The target is a bacterial MobA-like NTP transferase domain-containing protein, with the sequence: MQRIAALVLAGGLSRRLGYPKQLVELCGKPALQWVLDAVQRTSLEPRVLVLNPDVARSRALETEGFIVVVNERAGEGQSTSIRAGLAVLPDDVDAVVFFLGDQPFVNPAVAALLVDRFRATRAAIVRPRYADGPGHPILIARRLFPELLALEGDTGARPVLARHRDEIVTCDVPERSIPLDLDTPEDIERARQLCREQCHEP

The starting binder is a nanobody (VHH), with the sequence: EVQLVESGGGLVQPGRSLTLSCAASGFTVSTNFMGWYRQAPGKQRELVAAILLESTYYADSVKGRFTISRDNAKNSIYLQMNSLRPEDTALYYCAAFVKRDLEMYWGQGTQVTVSS

In silico complex, binder last:
């Protein structure tokens, strides 16, 4: 049985906002907690969460069921969070589904579709296509882990995706839009509005 | 203390071969990411080859010509470089991402010069 892990990248320092965006409350729940709750509804195991030290010290999150990695190098760029997360995975993990900690409204059903497609195709990369374009979460197979670990500086996985463009398998998903990411004060206000309009869930 | 010591660089004619070696200490190469990077004058450092467990990577510019290998007994990795070209001229670095430390370590580099 292929073992497929989840990796939540939430080490970002939130320099533009001046406070930890992971902890901004959306309908009474930290933004990152929305991501963690979604991941807990998946079949992915193990589940890894990469945090910066400030977020880790806050104790604002319920992280049961996650291997929590505190990335002391988070200020050097997202490549350090990717490396830290991959380093704690068991050697028998066949693929990882990457979740962005700043996309609180991620749909766990999208992750399930990526997993099903990976099992059917054994693709190097499986990526969802929303009506408005490709997005996250993204599944990456173990054979690409050396390239991910080799990344330097402030890049995410984008260089690896670009290099393997011909090997990306796309999953058309029913979701209309790429999940909103939290990057600016305007994004946070939009997220709070969406949270209030959609339901009263925590 | 983690150390990476490269050796095997030198001046060679185009079309010839070299083998680079990297002796590691302070961690085990068999279970950690190991890679060869190179930096030509005026260029950014680039990944040339890497190994993690059973998985390997090669840059397109060297695929088919270079081979990375690992000797667990000697706690070392190697880069066999065949059919060398002038554009392979660079300072070659051994690098490791050590899980215990969550840290990337670099050797001092060994110069490879391919020139007639």
């Amino acid at each position: 049985m292929q073992r497929i892990a989840a990796l939540v990248l939430a080490g970002g320092l939130s320099r533009r906002l001046g406070y930890p965006k992971q902890l901004v409350e959306l309908c009474g729940k930290p933004a990152l907690q929305w991501v963690l709750d979604a991941v807990q509804r998946t079949s992915l195991e193990p589940r890894v969460l990469v945090l910066n030290p400030d977020v880790a010290r806050s104790r604002a999150l319920e992280t049961e069921g996650f291997i929590v990695v505190v990335n002391e190098r988070a200020g050097e760029g997202q490549s350090t969070s990717i490396r830290a997360g991959l380093a704690v995975l068991p050697d028998d993990v066949d693929a990882v589904v990457f979740f962005l900690g700043d996309q609180p409204f991620v749909n766990p059903a999208v992750a399930a579709l990526l997993v099903d497609r990976f099992r059917a195709t054994r693709a190097a990369i499986v990526r969802p296509r929303y009506a408005d374009g490709p997005g996250h979460p993204i599944l990456i197979a173990r054979r690409l882990f050396p390239e991910l670990l080799a990344l330097e500086g402030d890049t995410g996985a984008r260089p690896v995706l670009a290099r393997h463009r011909d090997e990306i398998v796309t999953c058309d998903v029913p979701e209309r839009s790429i999940p909103l990411d939290l990057d600016t004060p305007e994004d946070i206000e939009r997220a709070r509005q969406l949270c209030r309009e959609q339901c009263h869930e925590p | 203390e983690v150390q990476l010591v490269e050796s095997g660089g030198g001046l060679v004619q185009p079309g010839r071969s070299l083998t680079l070696s990297c002796a590691a200490s302070g961690f085990t190469v068999s279970t950690n990411f190991m890679g060869w990077y190179r930096q030509a004058p005026g260029k950014q450092r680039e990944l040339v080859a890497a190994i993690l467990l059973e998985s390997t990577y090669y840059a397109d510019s060297v695929k088919g010509r270079f081979t990375i290998s690992r000797d667990n007994a000697k706690n070392s990795i190697y880069l066999q470089m065949n059919s060398l070209r002038p554009e392979d001229t660079a300072l070659y670095y051994c690098a490791a991402f050590v899980k215990r430390d969550l840290e990337m370590y670099w050797g001092q580099g060994t110069q490879v010069t391919v020139s007639s």

Residues are numbered sequentially along each chain, without an antibody numbering scheme. All structures and binding effects are computed rather than measured, and may be in error.

The site is largely helical. One stretch of the target presents R83, A84 and A87, and another presents F145, P146, L149 and A150. Around this mostly nonpolar surface lie the target's charged residues R142, R143, E147 and R163 in helices, and R73, D91 and E152 in loops. The nanobody meets the site with all three CDRs and part of its framework. Each design is compared with its parent, the best design up to that point.

The first design carries Y57E in CDR2, and the predicted result is a setback. In the parent, binder Y57 lies against target E147 and R163, whereas the glutamate variant cannot be placed reliably. Removing the ring and bringing a negative charge near E147 are plausible causes. The starting design remains the parent.

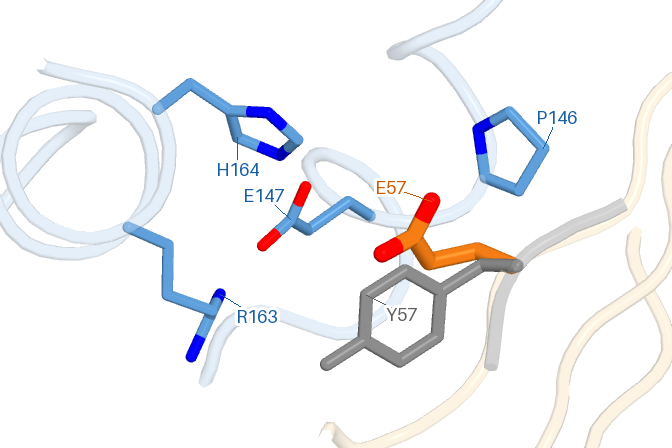
Y57E near target P146, E147 and R163, with the old side chain in gray, the new one in orange and target residues in blue. These views use one predicted model apiece and draw its polar contacts as dashes; the text follows the consensus of the predictions, so the two can differ.

With L52Y, also in CDR2, the modelled interaction is greatly reinforced. The leucine touches only target L149, while the tyrosine keeps that contact and extends to F145 and P146. A broad aromatic ring probably covers this nonpolar patch more completely, outweighing the packing lost between binder Y37 and target A150 and between binder W106 and target E152. L52Y is carried forward.

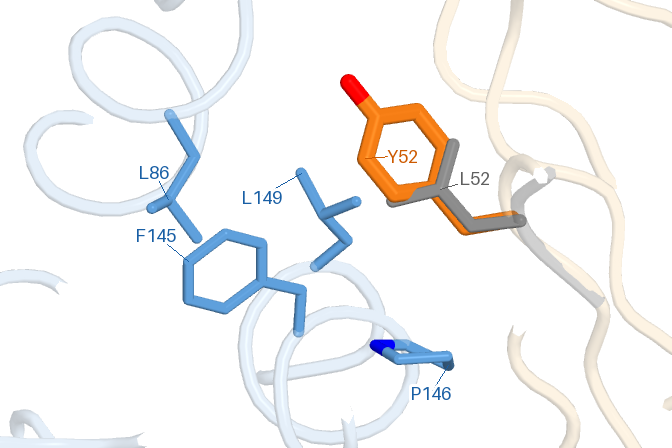
L52Y beside target L86, F145, P146 and L149.

The CDR2 mutation S55E improves predicted target engagement relative to the parent. Serine already rests against target R143 and P146. Glutamate retains both contacts and also reaches target R142, packing against it and forming a salt bridge. Its length and negative charge appear to suit this arginine-rich edge of the site. The parent now carries L52Y+S55E.

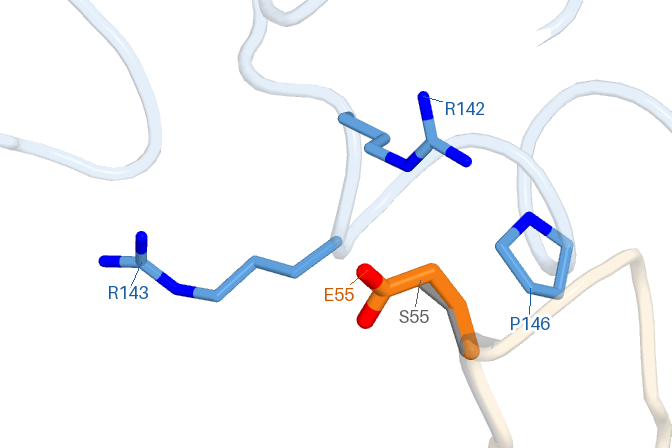
S55E with target R142, R143 and P146.

At the adjacent CDR2 position, E54Q appears to have little effect on computed binding. The salt bridge from binder E54 to target R142 gives way to a hydrogen bond from the glutamine. A neutral polar partner may be sufficient here, perhaps because binder E55 already offers R142 a countercharge. The mutation is not retained.

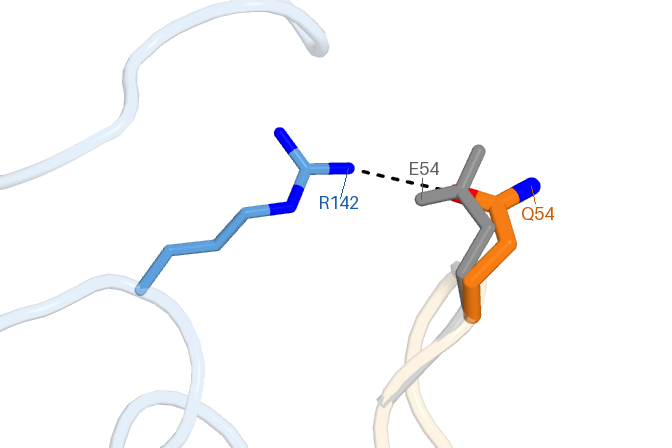
E54Q next to target R142.

In predicted binding, the CDR3 variant F97E is severely impaired. The parent's phenylalanine sits against target R83 and A87, and no dependable bound arrangement emerges for the variant. Although glutamate could in principle pair with R83, the result suggests that this part of the helix needs nonpolar cover more than an opposite charge. F97 stays.

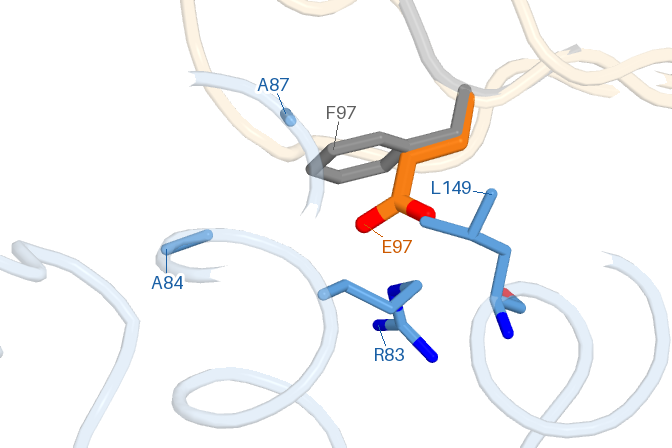
F97E superimposed on the parent's pose, with target R83, A84, A87 and L149.

Under E103M, further along CDR3, modelled binding is essentially unaffected. Glutamate forms a salt bridge with target R73, and methionine packs against the same residue instead. Salt bridges at the edge of an interface often gain little over interactions with water, which may be why packing can stand in for this one. The parent keeps E103.

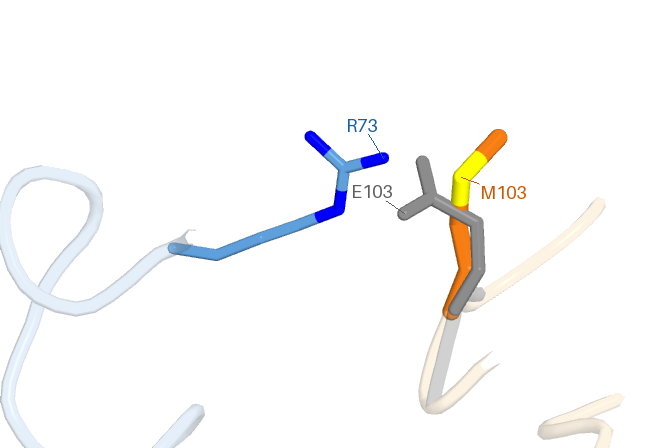
E103M alongside target R73.

For E55W in CDR2, the prediction is a large setback. Tryptophan still contacts target R142, R143 and P146, but it cannot form the salt bridge to R142. Binder Y37 regains its packing against target A150 without making up the difference. The missing charge probably matters, and the bulky indole may also be awkward to accommodate. E55 is kept.

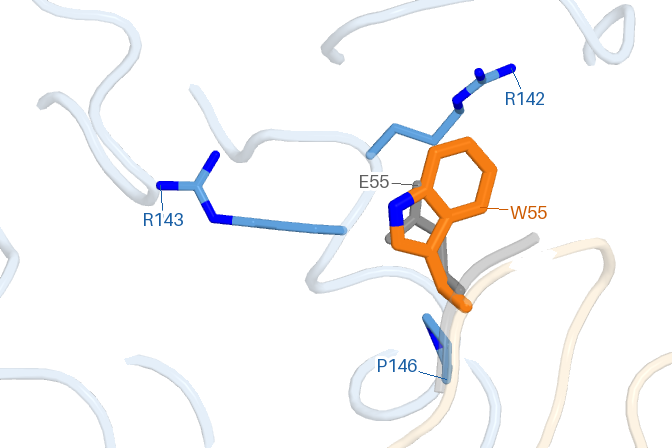
E55W among target R142, R143 and P146.

With the neighbouring mutation E54W, the predicted interaction is largely undisturbed. Tryptophan exchanges the salt bridge to target R142 for packing against that arginine. Since glutamate, glutamine and tryptophan all fare similarly, binder position 54 seems tolerant of changes in both size and charge. The parent is unchanged.

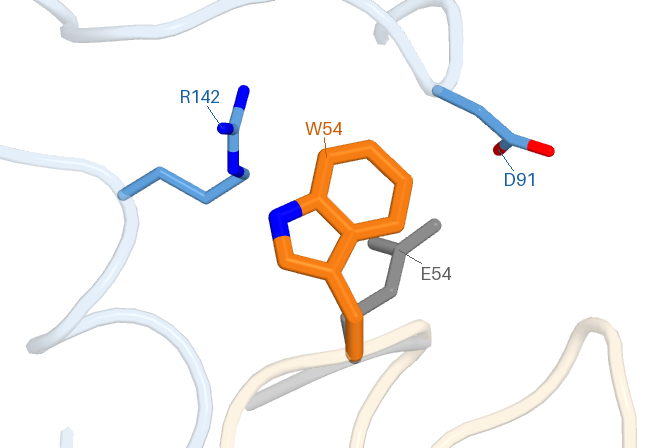
E54W with target D91 and R142.

Back at position 55, E55V reduces computed target engagement. Valine maintains contact with target R143 and P146 but loses both the packing and the salt bridge with R142. Its contacts resemble those of the original serine, supporting the inference that glutamate's advantage lies in reaching R142 with a negative charge. The design is set aside.

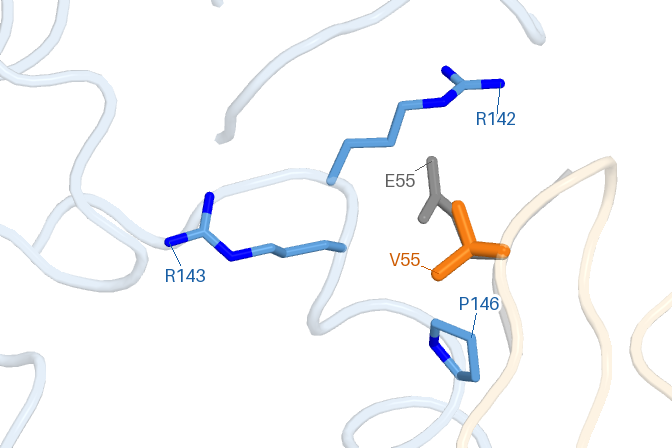
E55V facing target R142, R143 and P146.

At the same position, E55R is predicted to impair binding greatly. The parent's glutamate pairs with target R142 and lies against R143 and P146, while the arginine variant yields no trustworthy pose. Repulsion from the two target arginines is a likely explanation, though there are no reliable contacts to confirm it. Glutamate again stays.

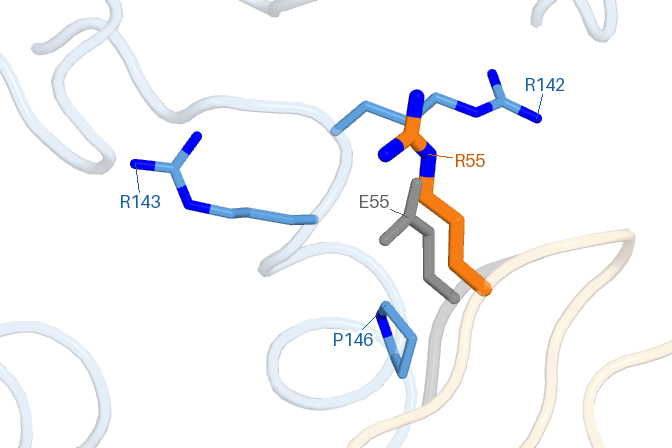
E55R in the vicinity of target R142, R143 and P146.

The CDR2 variant Y52R is impaired in modelled binding. Arginine still touches target F145 and L149 but loses P146, and the salt bridge between binder K99 and target D91 also disappears. A new contact between binder F97 and target A84 does not compensate. The long arginine side chain seems to replace only part of the ring's packing, while bringing a charge to a nonpolar patch. Y52 is retained.

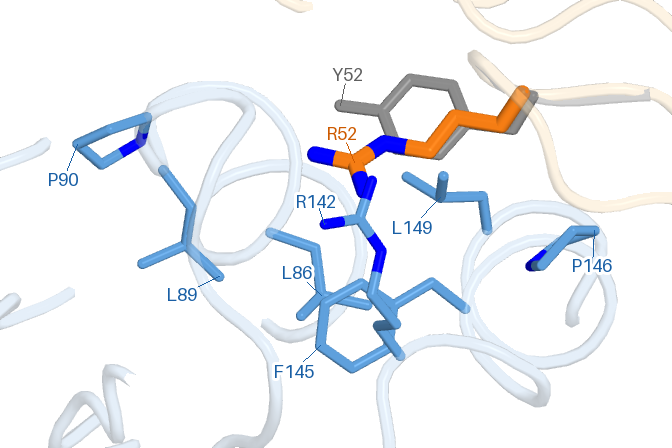
Y52R with surrounding target residues, including L86, F145, P146 and L149.

Under K99M in CDR3, predicted binding is much worse. Lysine lies along target A87 and ends in a salt bridge with D91. Methionine keeps the A87 contact and adds target L149, but gives up the charge pair. Elsewhere, binder Y37 loses its hydrogen bond to the backbone of target A150, and binder F97 loses contact with A87. The lysine may therefore help to seat the wider interface, and it remains in the parent.

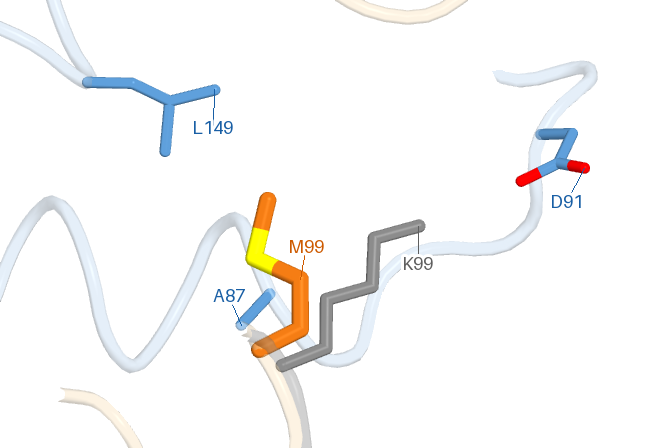
K99M near target A87, D91 and L149.

For Y57Q in CDR2, the computed outcome is a setback. Glutamine keeps contact with target E147, adds P146 and forms a hydrogen bond to the backbone of R143, but it no longer touches R163. Binder Y37 and A50 also gain packing against target A150 and P146, respectively. These additions make the loss hard to explain from contacts alone, although a ring spanning E147 and R163 may be worth more than all of them. Y57 stays.

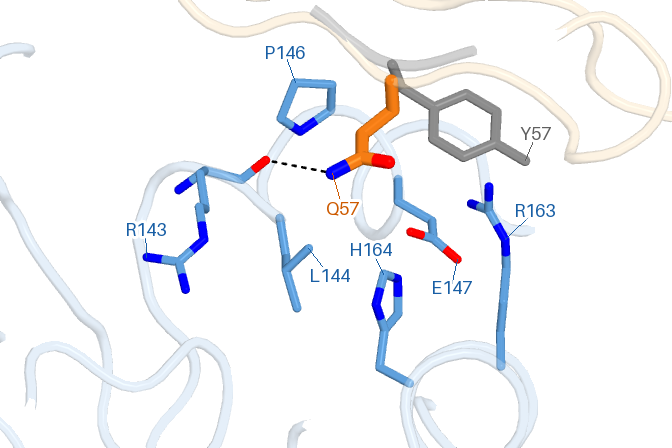
Y57Q with nearby target residues, including R143, P146, E147 and R163.

With Y57K at the same position, the modelled interaction is strongly undermined. Lysine packs against target E147 and forms a salt bridge with it, but this places its positive charge close to target R163. Binder F97 also gains contact with target A84. Repulsion and the missing ring probably outweigh these gains. Acidic, neutral and basic replacements all fall short of tyrosine, which can rest against both oppositely charged target residues without repelling either. The parent is kept.

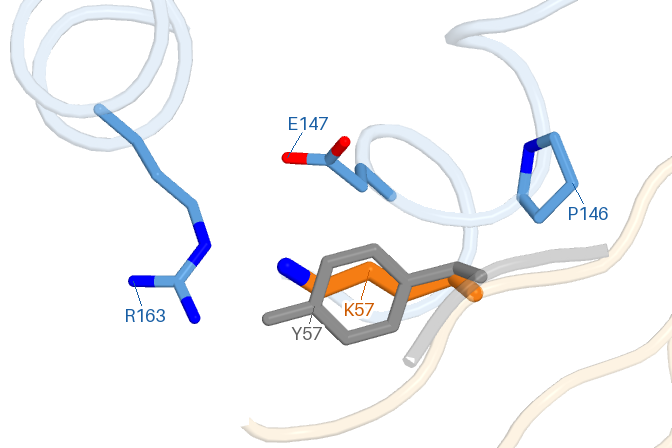
Y57K beside target P146, E147 and R163.

In CDR1, F33E sharply reduces predicted target engagement. Phenylalanine covers target P146, L149 and A150, and the glutamate variant has no well-defined position on the target. These side chains offer nothing to pair with a carboxylate, so the mutation probably both removes hydrophobic packing and makes the surface costly to bury. It is not carried forward.

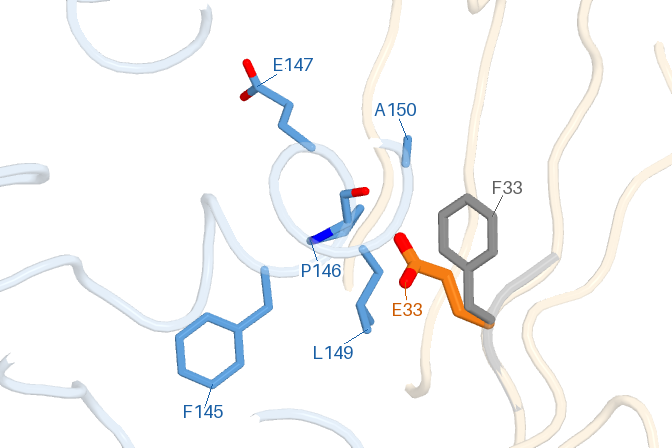
F33E overlaid on the parent's pose, with target F145, P146, E147, L149 and A150.

The CDR3 mutation F97K appears to weaken computed binding considerably. Packing against target R83 and A87 is replaced by a positive charge close to R83. The framework contacts change too: binder Y37 and L47 lose their hold on target A150, and binder R45 loses its salt bridge with target E152. Target R163 instead gains a backbone hydrogen bond with binder Y58, a salt bridge with binder D60 and a nearby like charge from binder K63. This suggests that the whole nanobody shifts. With both charges disfavored at position 97, phenylalanine remains.

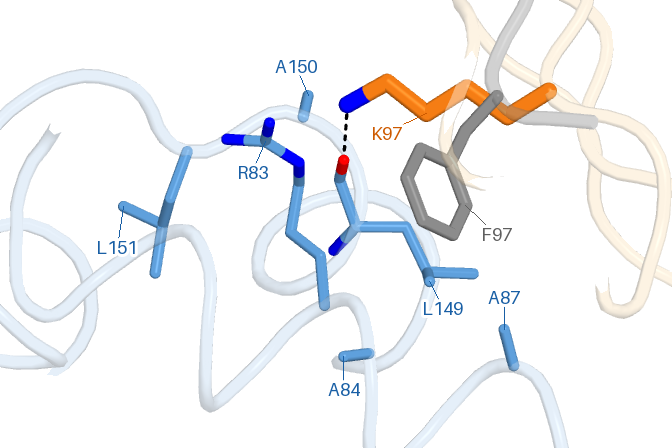
F97K with neighbouring target residues, including R83, A84, A87 and L149.

In predicted binding, the CDR2 variant Y52G is heavily impaired. Glycine removes the side chain that covers target F145, P146 and L149, and the resulting complex is too uncertain to interpret. Lost packing is the simplest explanation, possibly compounded by a more flexible loop. Tyrosine is kept, having outperformed leucine, arginine and glycine.

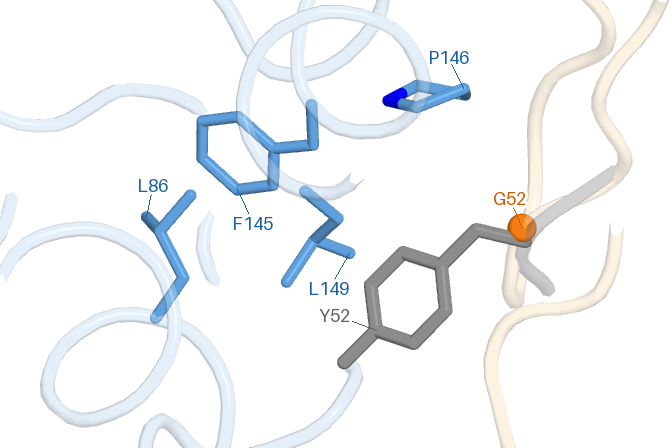
Y52G placed on the parent's pose, with target L86, F145, P146 and L149.

Under T56I in CDR2, binding to the target is predicted to be better. Threonine and isoleucine both only graze target P146, so direct contacts do not explain the gain. An effect on the local conformation between binder E55 and Y57 is possible but speculative. T56I is carried forward.

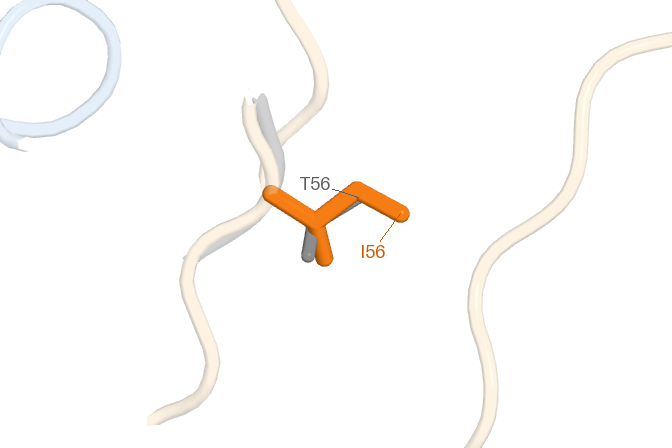
T56I on the binder, with no target residue near enough to be drawn.

The best design overall is L52Y+S55E+T56I. It has a confidently modelled interface and is predicted to bind far better than the starting nanobody. Its sequence is: EVQLVESGGGLVQPGRSLTLSCAASGFTVSTNFMGWYRQAPGKQRELVAAIYLEEIYYADSVKGRFTISRDNAKNSIYLQMNSLRPEDTALYYCAAFVKRDLEMYWGQGTQVTVSS

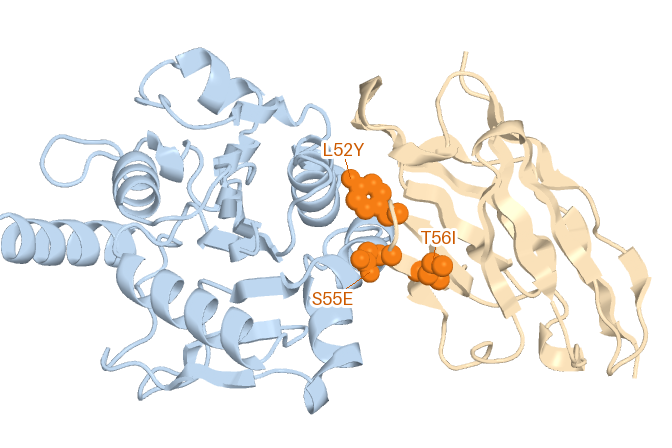
The final complex, with the target in pale blue, the binder in pale orange and the side chains of L52Y+S55E+T56I as orange spheres.

The predictions favor a binder that covers this target's helical surface with aromatic side chains. Binder F33 and Y52 share the nonpolar patch formed by target F145, P146, L149 and A150. Binder F97 lies against target R83 and A87, and binder Y57 spans target E147 and R163. Around these rings, two charge pairs are favored: glutamate at binder position 55 for target R142, and lysine at binder position 99 for target D91. Framework residues Y37, R45, L47 and W106 complete the interface at target A150 and E152, although their importance is untested by mutation.

Binder positions 54 and 103 tolerate the uncharged replacements examined, so a modelled salt bridge is not always an important one. Isoleucine is preferred over threonine at binder position 56, for reasons the contacts do not reveal. The predictions argue against replacing the rings at binder positions 33, 52, 57 or 97 with charged residues, even where a countercharge is nearby. They also disfavor leucine or glycine at 52, glutamine at 57, an uncharged or basic residue at 55, and trading the charge at 99 for extra nonpolar contact.